The target is a glutaredoxin from Negativicutes.

Target sequence: MKNIKIFILHGCPYCHNAMKAWKELTAQEAYQGMTAEWIYEDEHPESAKGFDHYYCPSIFVDETKVYEAHPGDSYEVTAEKVREALNLAR

Starting minibinder sequence: DEELRRFVEEAIAYAEAQGVDAEDLERASRALDGGGMGTLMFTMTEEEMEELLARLKELPEEERSRVRLRIHQAEPNIFVILFIIN

Computed backbone of the complex, before any changes:
């Protein structure tokens, strides 16, 4: 199983969407027991060293960027990307 | 080096004008001079944020690696910037 890293910031509405999607998806049997490393970059800015992204949330499977949020992304877009990350990491 | 210094000093001045804590400003200034890592958190309009990104990308590659930006949109024209200098 590959590692999922999700970079977030406190107070970020798009990050909240990713968290909600993760919770809903990992409740499904297909993804039960899967975990991610949730990294609050505002608290741990050193943790993003070597990861290339500007917008949060950003999702990486191992070192491959799966998602980088952009203004206007809907919940459905974010949820689809979270599912993609879960599928890649399985 | 002079391009990076100007870029970072302008960011520090921008953050200072927004009332960012003096300790954070001082840490960012020290980081510019090689004294560790500094972080600033401030807000910008979309236009200001896009300009900041464009300026960062124009820096020489070696200097550019010393700055990281993390961005989220809080409201339609309010972007929160985490500015990291190391």
């Amino acid at each position: 199983m590959k590692n999922i890293k999700i970079f977030i910031l406190h107070g970020c509405p798009y990050c909240h969407n990713a968290m909600k999607a993760w919770k809903e998806l990992t409740a499904q049997e297909a993804y039960q027991g899967m975990t991610a490393e949730w990294i609050y970059e505002d608290e741990h800015p050193e943790s993003a060293k070597g990861f290339d992204h500007y917008y949060c949330p950003s999702i990486f499977v191992d070192e491959t960027k799966v998602y980088e949020a952009h203004p206007g992304d809907s919940y459905e877009v974010t949820a689809e990307k979270v599912r993609e990350a879960l599928n890649l990491a399985r | 080096d002079e391009e990076l210094r100007r870029f970072v000093e302008e960011a520090i001045a921008y953050a200072e004008a927004q009332g960012v804590d003096a300790e954070d400003l001082e840490r960012a200034s020290r980081a510019l001079d090689g004294g560790g890592m500094g972080t600033l958190m401030f807000t910008m309009t979309e236009e200001e944020m896009e300009e900041l990104l464009a300026r960062l990308k124009e820096l020489p590659e070696e200097e550019r690696s010393r700055v990281r930006l993390r961005i989220h949109q809080a409201e339609p024209n309010i972007f929160v910037i985490l500015f990291i200098i190391n």

All structures and binding effects described here are computed predictions, and none has been measured.

## Trial 1: position 70

Aspartate in place of the binder's Arg70, on its second strand, is predicted to diminish binding. The charge is reversed, but neither version settles into a reliable position on the target, so no contacts can explain the difference. The starting design remains the current lead.

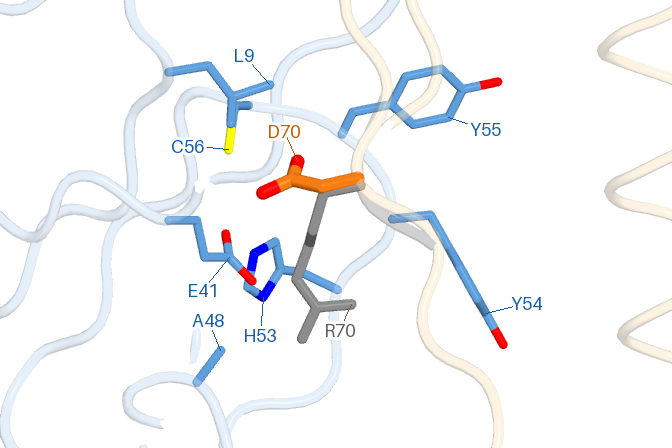
Aspartate (orange, new) in place of Arg70 (gray, old), with target residues in blue, including Glu41, His53 and Tyr54. Here and below, any dashes link polar atoms that lie close in one sampled model; the text counts only contacts that most of the models share.

## Trial 2: positions 72 and 73

Phenylalanine in place of His72 and valine in place of Gln73, both on the second strand, bring a large predicted gain. The binder now has a well-defined placement. Its Phe72 rests against the target's Leu9, Gly11, Cys12 and Pro13, and its Val73 against the target's Tyr14 and Pro71. These largely nonpolar surfaces plausibly suit hydrophobic side chains better than the former polar pair, though the credit cannot be divided. This design becomes the current lead.

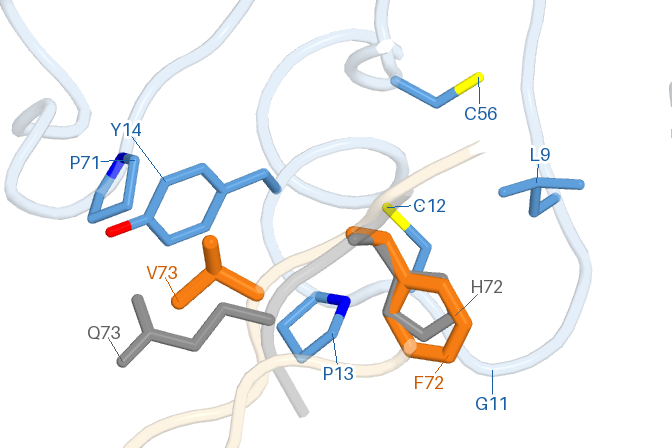
Phenylalanine in place of His72 and valine in place of Gln73, with target residues including Leu9, Cys12, Pro13, Tyr14 and Pro71.

## Trial 3: position 70

Glycine in place of Arg70 is predicted to be tolerated, with essentially no change. The arginine forms a salt bridge with the target's Glu41, hydrogen-bonds to its His53 and leans on its Tyr54, whereas glycine only grazes Leu9 and Tyr54. However, the binder's Arg68 takes over the bridge to Glu41 and also meets the target's Ala48, which may compensate. The current lead keeps Arg70.

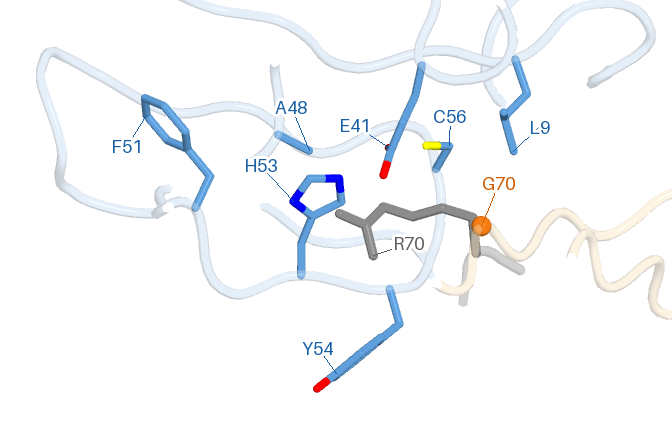
Glycine in place of Arg70, with target residues including Leu9, Glu41, Ala48, His53 and Tyr54.

## Trial 4: positions 49 and 71

Phenylalanine in place of Met49 and glutamate in place of Ile71 are predicted to be severely damaging. Met49, on the binder's third helix, lies against the target's Tyr55. Ile71, on the second strand, touches the target's Tyr54 and Tyr55 and makes backbone hydrogen bonds with Tyr54 and Cys56. After the change, the model finds no dependable placement. Crowding by the rigid ring or burial of the charge could be responsible, and both substitutions are dropped.

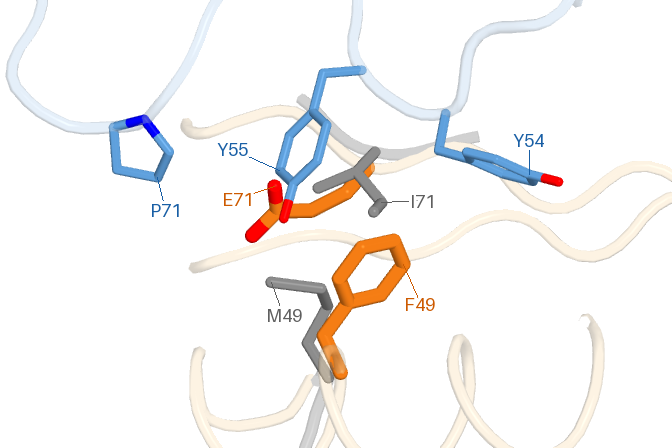
Phenylalanine in place of Met49 and glutamate in place of Ile71, with the target's Tyr54, Tyr55 and Pro71.

## Trial 5: position 73

With alanine in place of Val73, the binder is less likely to bind, by the model. Valine spans the target's Tyr14 and Pro71, but alanine reaches only the proline. Among other shifts, the neighboring Ala74 loses the target's Pro13. A single methyl group appears too small for this space, and valine stays.

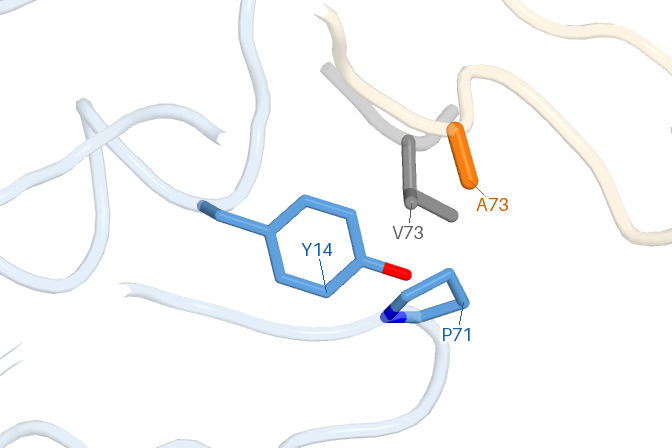
Alanine in place of Val73, with the target's Tyr14 and Pro71.

## Trial 6: position 83

Lysine in place of Phe83, on the third strand, comes out behind in the prediction. The ring lies against the target's Asp42 and Pro45. Lysine keeps only Pro45 and forms no salt bridge with the aspartate, while the binder's Met37 loses its own contact with that proline. A broad ring seems more useful here than a complementary charge, and Phe83 is retained.

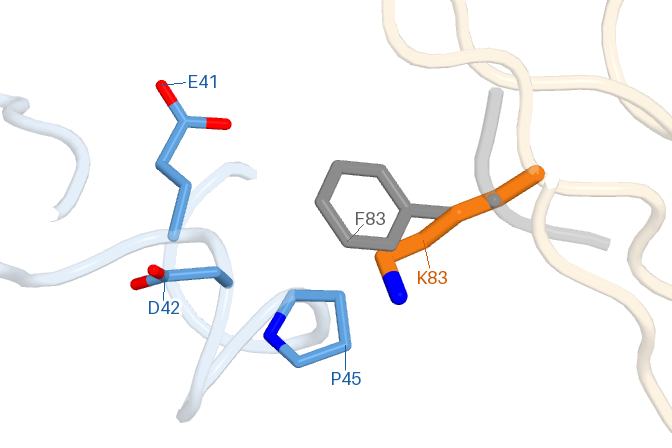
Lysine in place of Phe83, with the target's Glu41, Asp42 and Pro45.

## Trial 7: positions 71 and 75

Leucine in place of Ile71, together with serine in place of Glu75, gives a predicted loss. Leucine preserves the backbone hydrogen bonds and touches both Tyr54 and Tyr55 of the target. Serine, in the loop after the second strand, gives up the glutamate's hydrogen bond and packing with the target's Tyr14. That is a plausible cause, but other contacts shift and neither change is isolated. The pair is set aside.

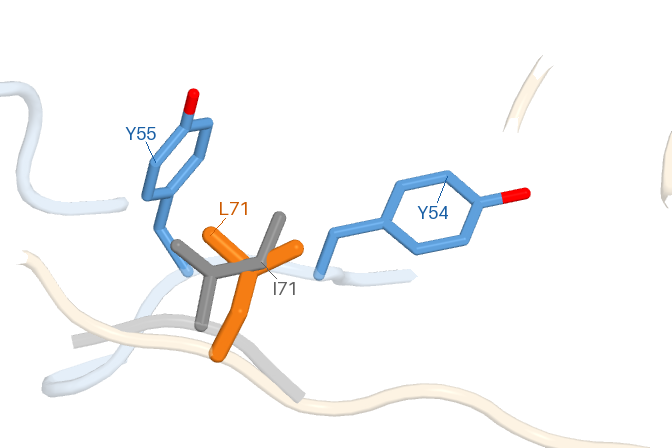
Leucine in place of Ile71, with the target's Tyr54 and Tyr55.

## Trial 8: position 83

Leucine in place of Phe83 is predicted to diminish binding. It makes no lasting contact where the ring covered the target's Asp42 and Pro45, and the binder's Glu75 also loses its hydrogen bond to the target's Tyr14. Taken with the lysine result, this suggests that the ring's size and flat shape matter beyond hydrophobicity alone. The current lead is unchanged.

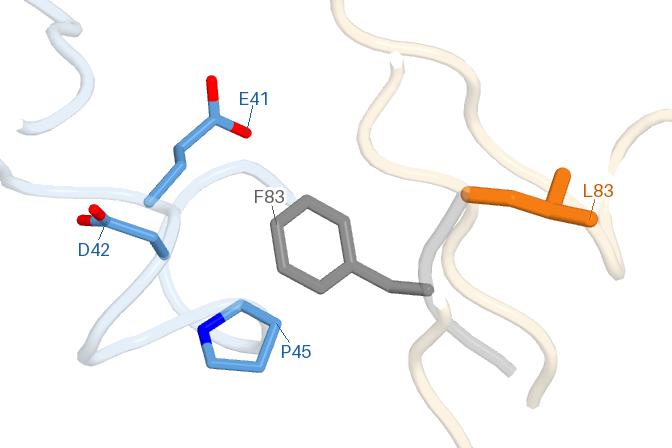
Leucine in place of Phe83, with the target's Glu41, Asp42 and Pro45.

## Trial 9: positions 53 and 69

Phenylalanine in place of Leu53 and glutamine in place of Leu69 come out behind in the prediction. Position 53, on the third helix, meets the target's Tyr54 with either side chain. On the second strand, glutamine rests against that tyrosine, which Leu69 only brushed, while the binder's Lys57 loses touch with it. These exchanges do not clearly explain the outcome, and both leucines stay.

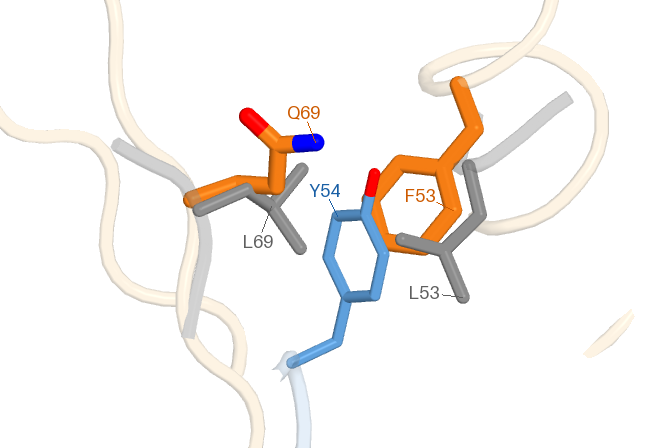
Phenylalanine in place of Leu53 and glutamine in place of Leu69, with the target's Tyr54.

## Trial 10: position 75

Tyrosine in place of Glu75 is predicted to be damaging. Glutamate lies along the target's Tyr14 and hydrogen-bonds to it, whereas the new ring finds no steady partner. The binder's Val73 also loses Tyr14, and its Ile71 loses the target's Tyr54. A flexible hydrogen-bond acceptor seems to suit this loop position, so Glu75 is kept.

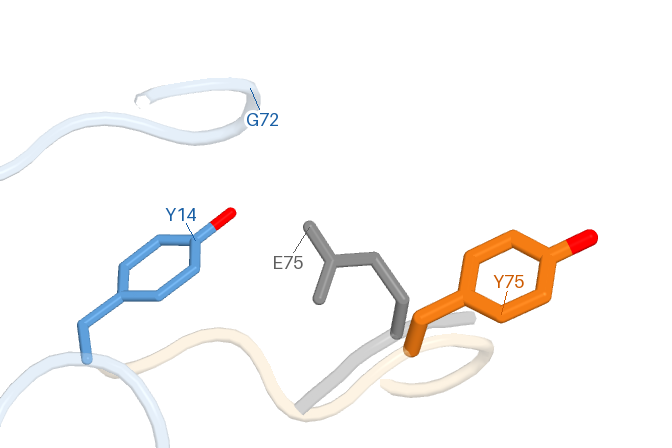
Tyrosine in place of Glu75, with the target's Tyr14 and Gly72.

## Trial 11: position 37

Isoleucine in place of Met37, in a binder loop, results in a predicted loss. Methionine reaches the target's Pro45, but isoleucine makes no consistent contact. Both are hydrophobic, so the difference may lie in the reach of methionine's long, unbranched chain. The substitution is not adopted.

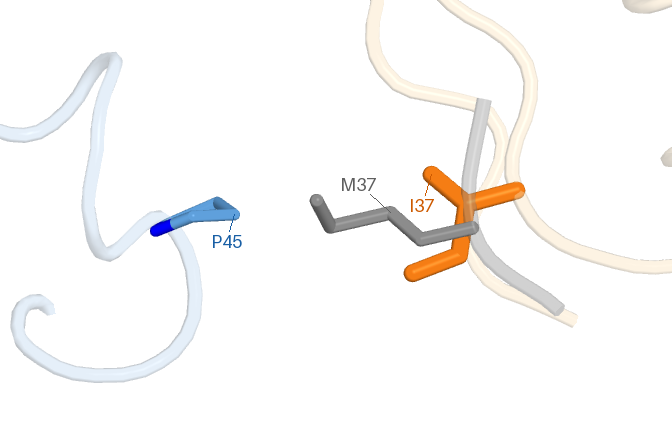
Isoleucine in place of Met37, with the target's Pro45.

## Trial 12: position 85

Leucine in place of Ile85 leaves predicted binding about the same. Near the binder's C-terminus, isoleucine rests on the target's Pro45, while leucine merely skims the target's Glu46. This peripheral contact apparently contributes little, and the current lead keeps isoleucine.

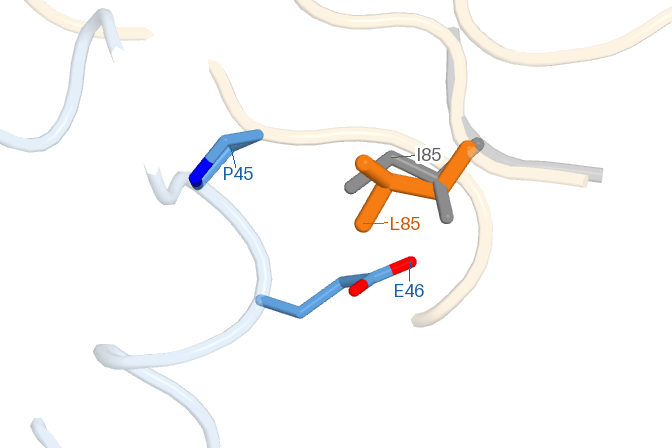
Leucine in place of Ile85, with the target's Pro45 and Glu46.

## Trial 13: position 37

Serine in place of Met37 makes the design far less likely to bind, by the model. Where methionine touched the target's Pro45, serine is short and polar, and the whole binder loses its defined placement. Isoleucine also lost that contact at a smaller cost, so nonpolar bulk here may additionally support the binder's own structure. Met37 stays.

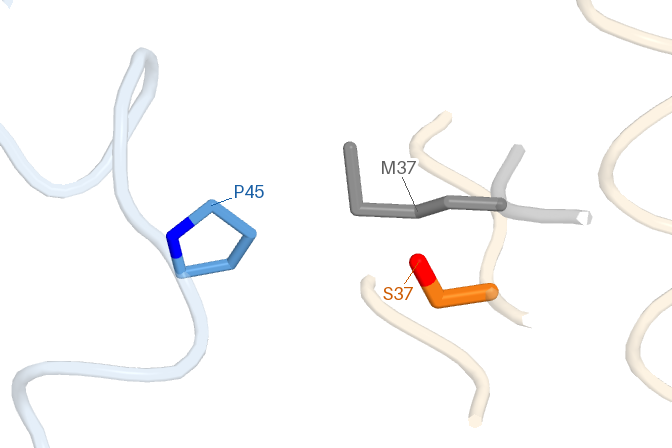
Serine in place of Met37, with the target's Pro45.

## Trial 14: position 57

Phenylalanine in place of Lys57, on the third helix, is predicted to diminish binding. Both side chains lie against the target's Tyr54, so the contacts offer no explanation. Lysine can lay its hydrocarbon stem on a ring while its charged tip stays in water, which may suit this site. It is retained.

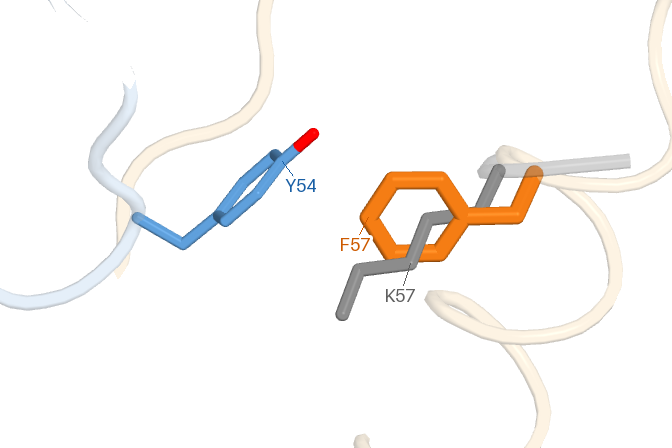
Phenylalanine in place of Lys57, with the target's Tyr54.

## Trial 15: position 49

Alanine in place of Met49 is predicted to be advantageous. Methionine's contact with the target's Tyr55 disappears, as does that of the binder's Ile71 with the target's Tyr54. In exchange, the binder's Glu50 touches and hydrogen-bonds to Tyr55, and the binder's Glu46 meets the target's Pro71. The smaller side chain may let the third helix settle more favorably. This design becomes the current lead.

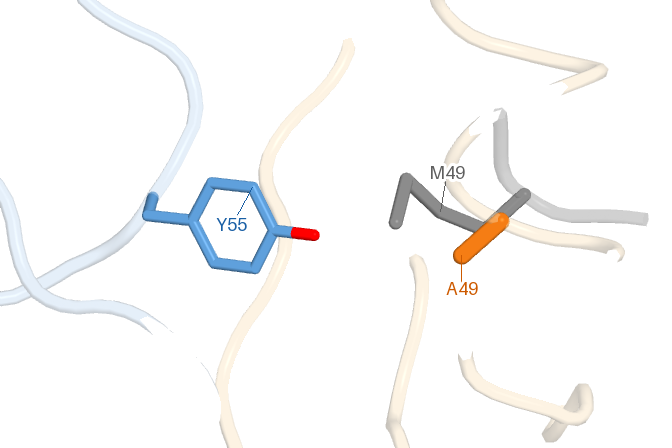
Alanine in place of Met49, with the target's Tyr55.

## Trial 16: positions 70 and 72

Lysine in place of Arg70 and leucine in place of Phe72 produce a predicted loss. Lysine keeps the salt bridge to the target's Glu41 and a hydrogen bond to its His53. Leucine still meets the target's Leu9, Gly11 and Cys12 but misses Pro13, and the binder's Ile71 loses its backbone bond to the target's Cys56. Since glycine was tolerated at 70, the missing ring is the likelier cause, although it is not tested alone. Neither change is kept.

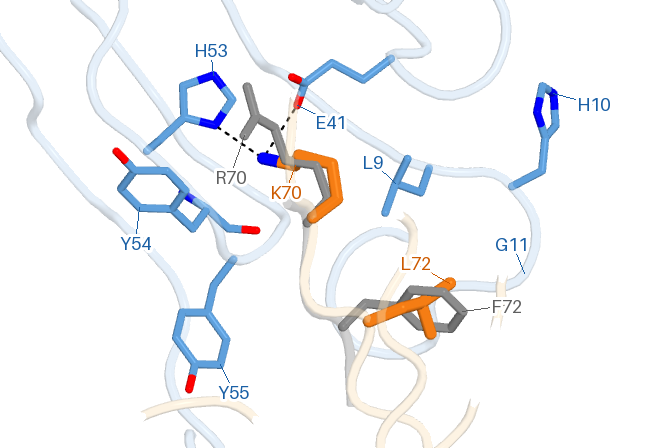
Lysine in place of Arg70 and leucine in place of Phe72, with target residues including Leu9, Gly11, Glu41, His53 and Tyr54.

## Trial 17: position 71

Phenylalanine in place of Ile71 is predicted to boost binding. The backbone bonds to the target's Tyr54 and Cys56 persist, and the ring touches both Tyr54 and Tyr55, whereas isoleucine in the current lead reaches only Tyr55. The binder's Val73 and Ile78 also gain Tyr55, while its Glu50 no longer packs there and its Leu56 slips from Tyr54. An aromatic ring probably fits the two tyrosines better, and Phe71 joins the current lead.

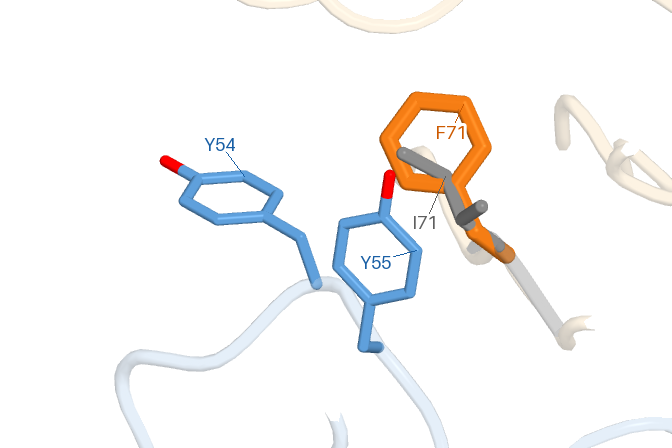
Phenylalanine in place of Ile71, with the target's Tyr54 and Tyr55.

## Trial 18: position 56

Phenylalanine in place of Leu56, on the third helix, comes out ahead in the prediction. Leucine only grazes the target's Tyr54, but the larger ring sits against it. This seems to outweigh the contacts lost by the binder's Ile78 and Ile81, with the target's Tyr55 and Leu9 respectively. Phe56 is carried forward.

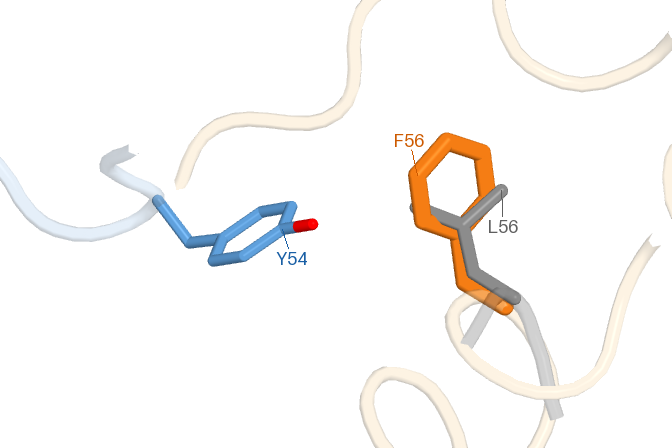
Phenylalanine in place of Leu56, with the target's Tyr54.

## Trial 19: position 56

With valine in place of Phe56, the design is less likely to bind, by the model. Valine makes no steady contact with the target. The binder's Ile78 and Ile81 regain their contacts, but its Phe83 loses the target's Asp42. The comparison of valine, leucine and phenylalanine suggests that reaching the target's Tyr54 is what counts here, and Phe56 stays.

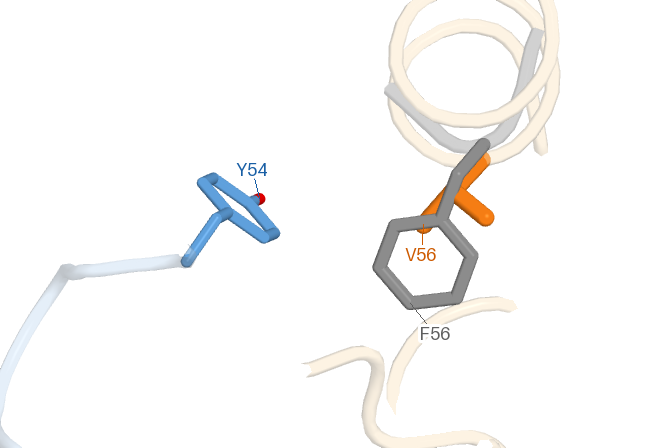
Valine in place of Phe56, with the target's Tyr54.

## What the target wants

The best design is that of trial 18, which carries Ala49, Phe56, Phe71, Phe72 and Val73. It comes out far ahead of the start in the prediction, with a confidently modelled interface.

Final sequence: DEELRRFVEEAIAYAEAQGVDAEDLERASRALDGGGMGTLMFTMTEEEAEELLARFKELPEEERSRVRLRFFVAEPNIFVILFIIN

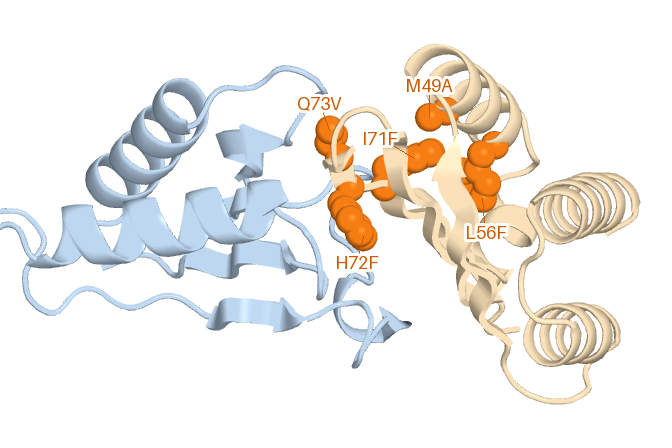
The whole final complex, with the target in pale blue, the binder in pale orange and side chains that differ from the start as orange spheres.

The predictions favor a binder strand that hydrogen-bonds through the backbone of position 71 to the target's Tyr54 and Cys56 and presents a run of nonpolar side chains. These are an aromatic ring at 71 for the target's Tyr54 and Tyr55, another at 72 for its Leu9 and Gly11 to Pro13, and valine at 73 for its Tyr14, Tyr55 and Pro71. Glutamate at 75 adds a hydrogen bond to the target's Tyr14. Arginine at 70 pairs with the target's Glu41, though the binder's Arg68 appears able to stand in.

Around this strand, the predictions favor enclosing the target's Tyr54 with the binder's Leu53, Phe56 and Lys57, keeping position 49 small, and placing a ring at 83 over the target's Asp42 and Pro45. Methionine is preferred at 37, even though it is not among the final contacts.

They disfavor shrinking the side chains at 37, 56 or 73, replacing the ring at 83 with leucine or lysine, and combining bulk at 49 with a charge at 71. Aromatic rings are no general remedy, since they bring predicted gains at 56 and 71, where they add contact with a target tyrosine, but predicted losses at 57 and 75, where they add none.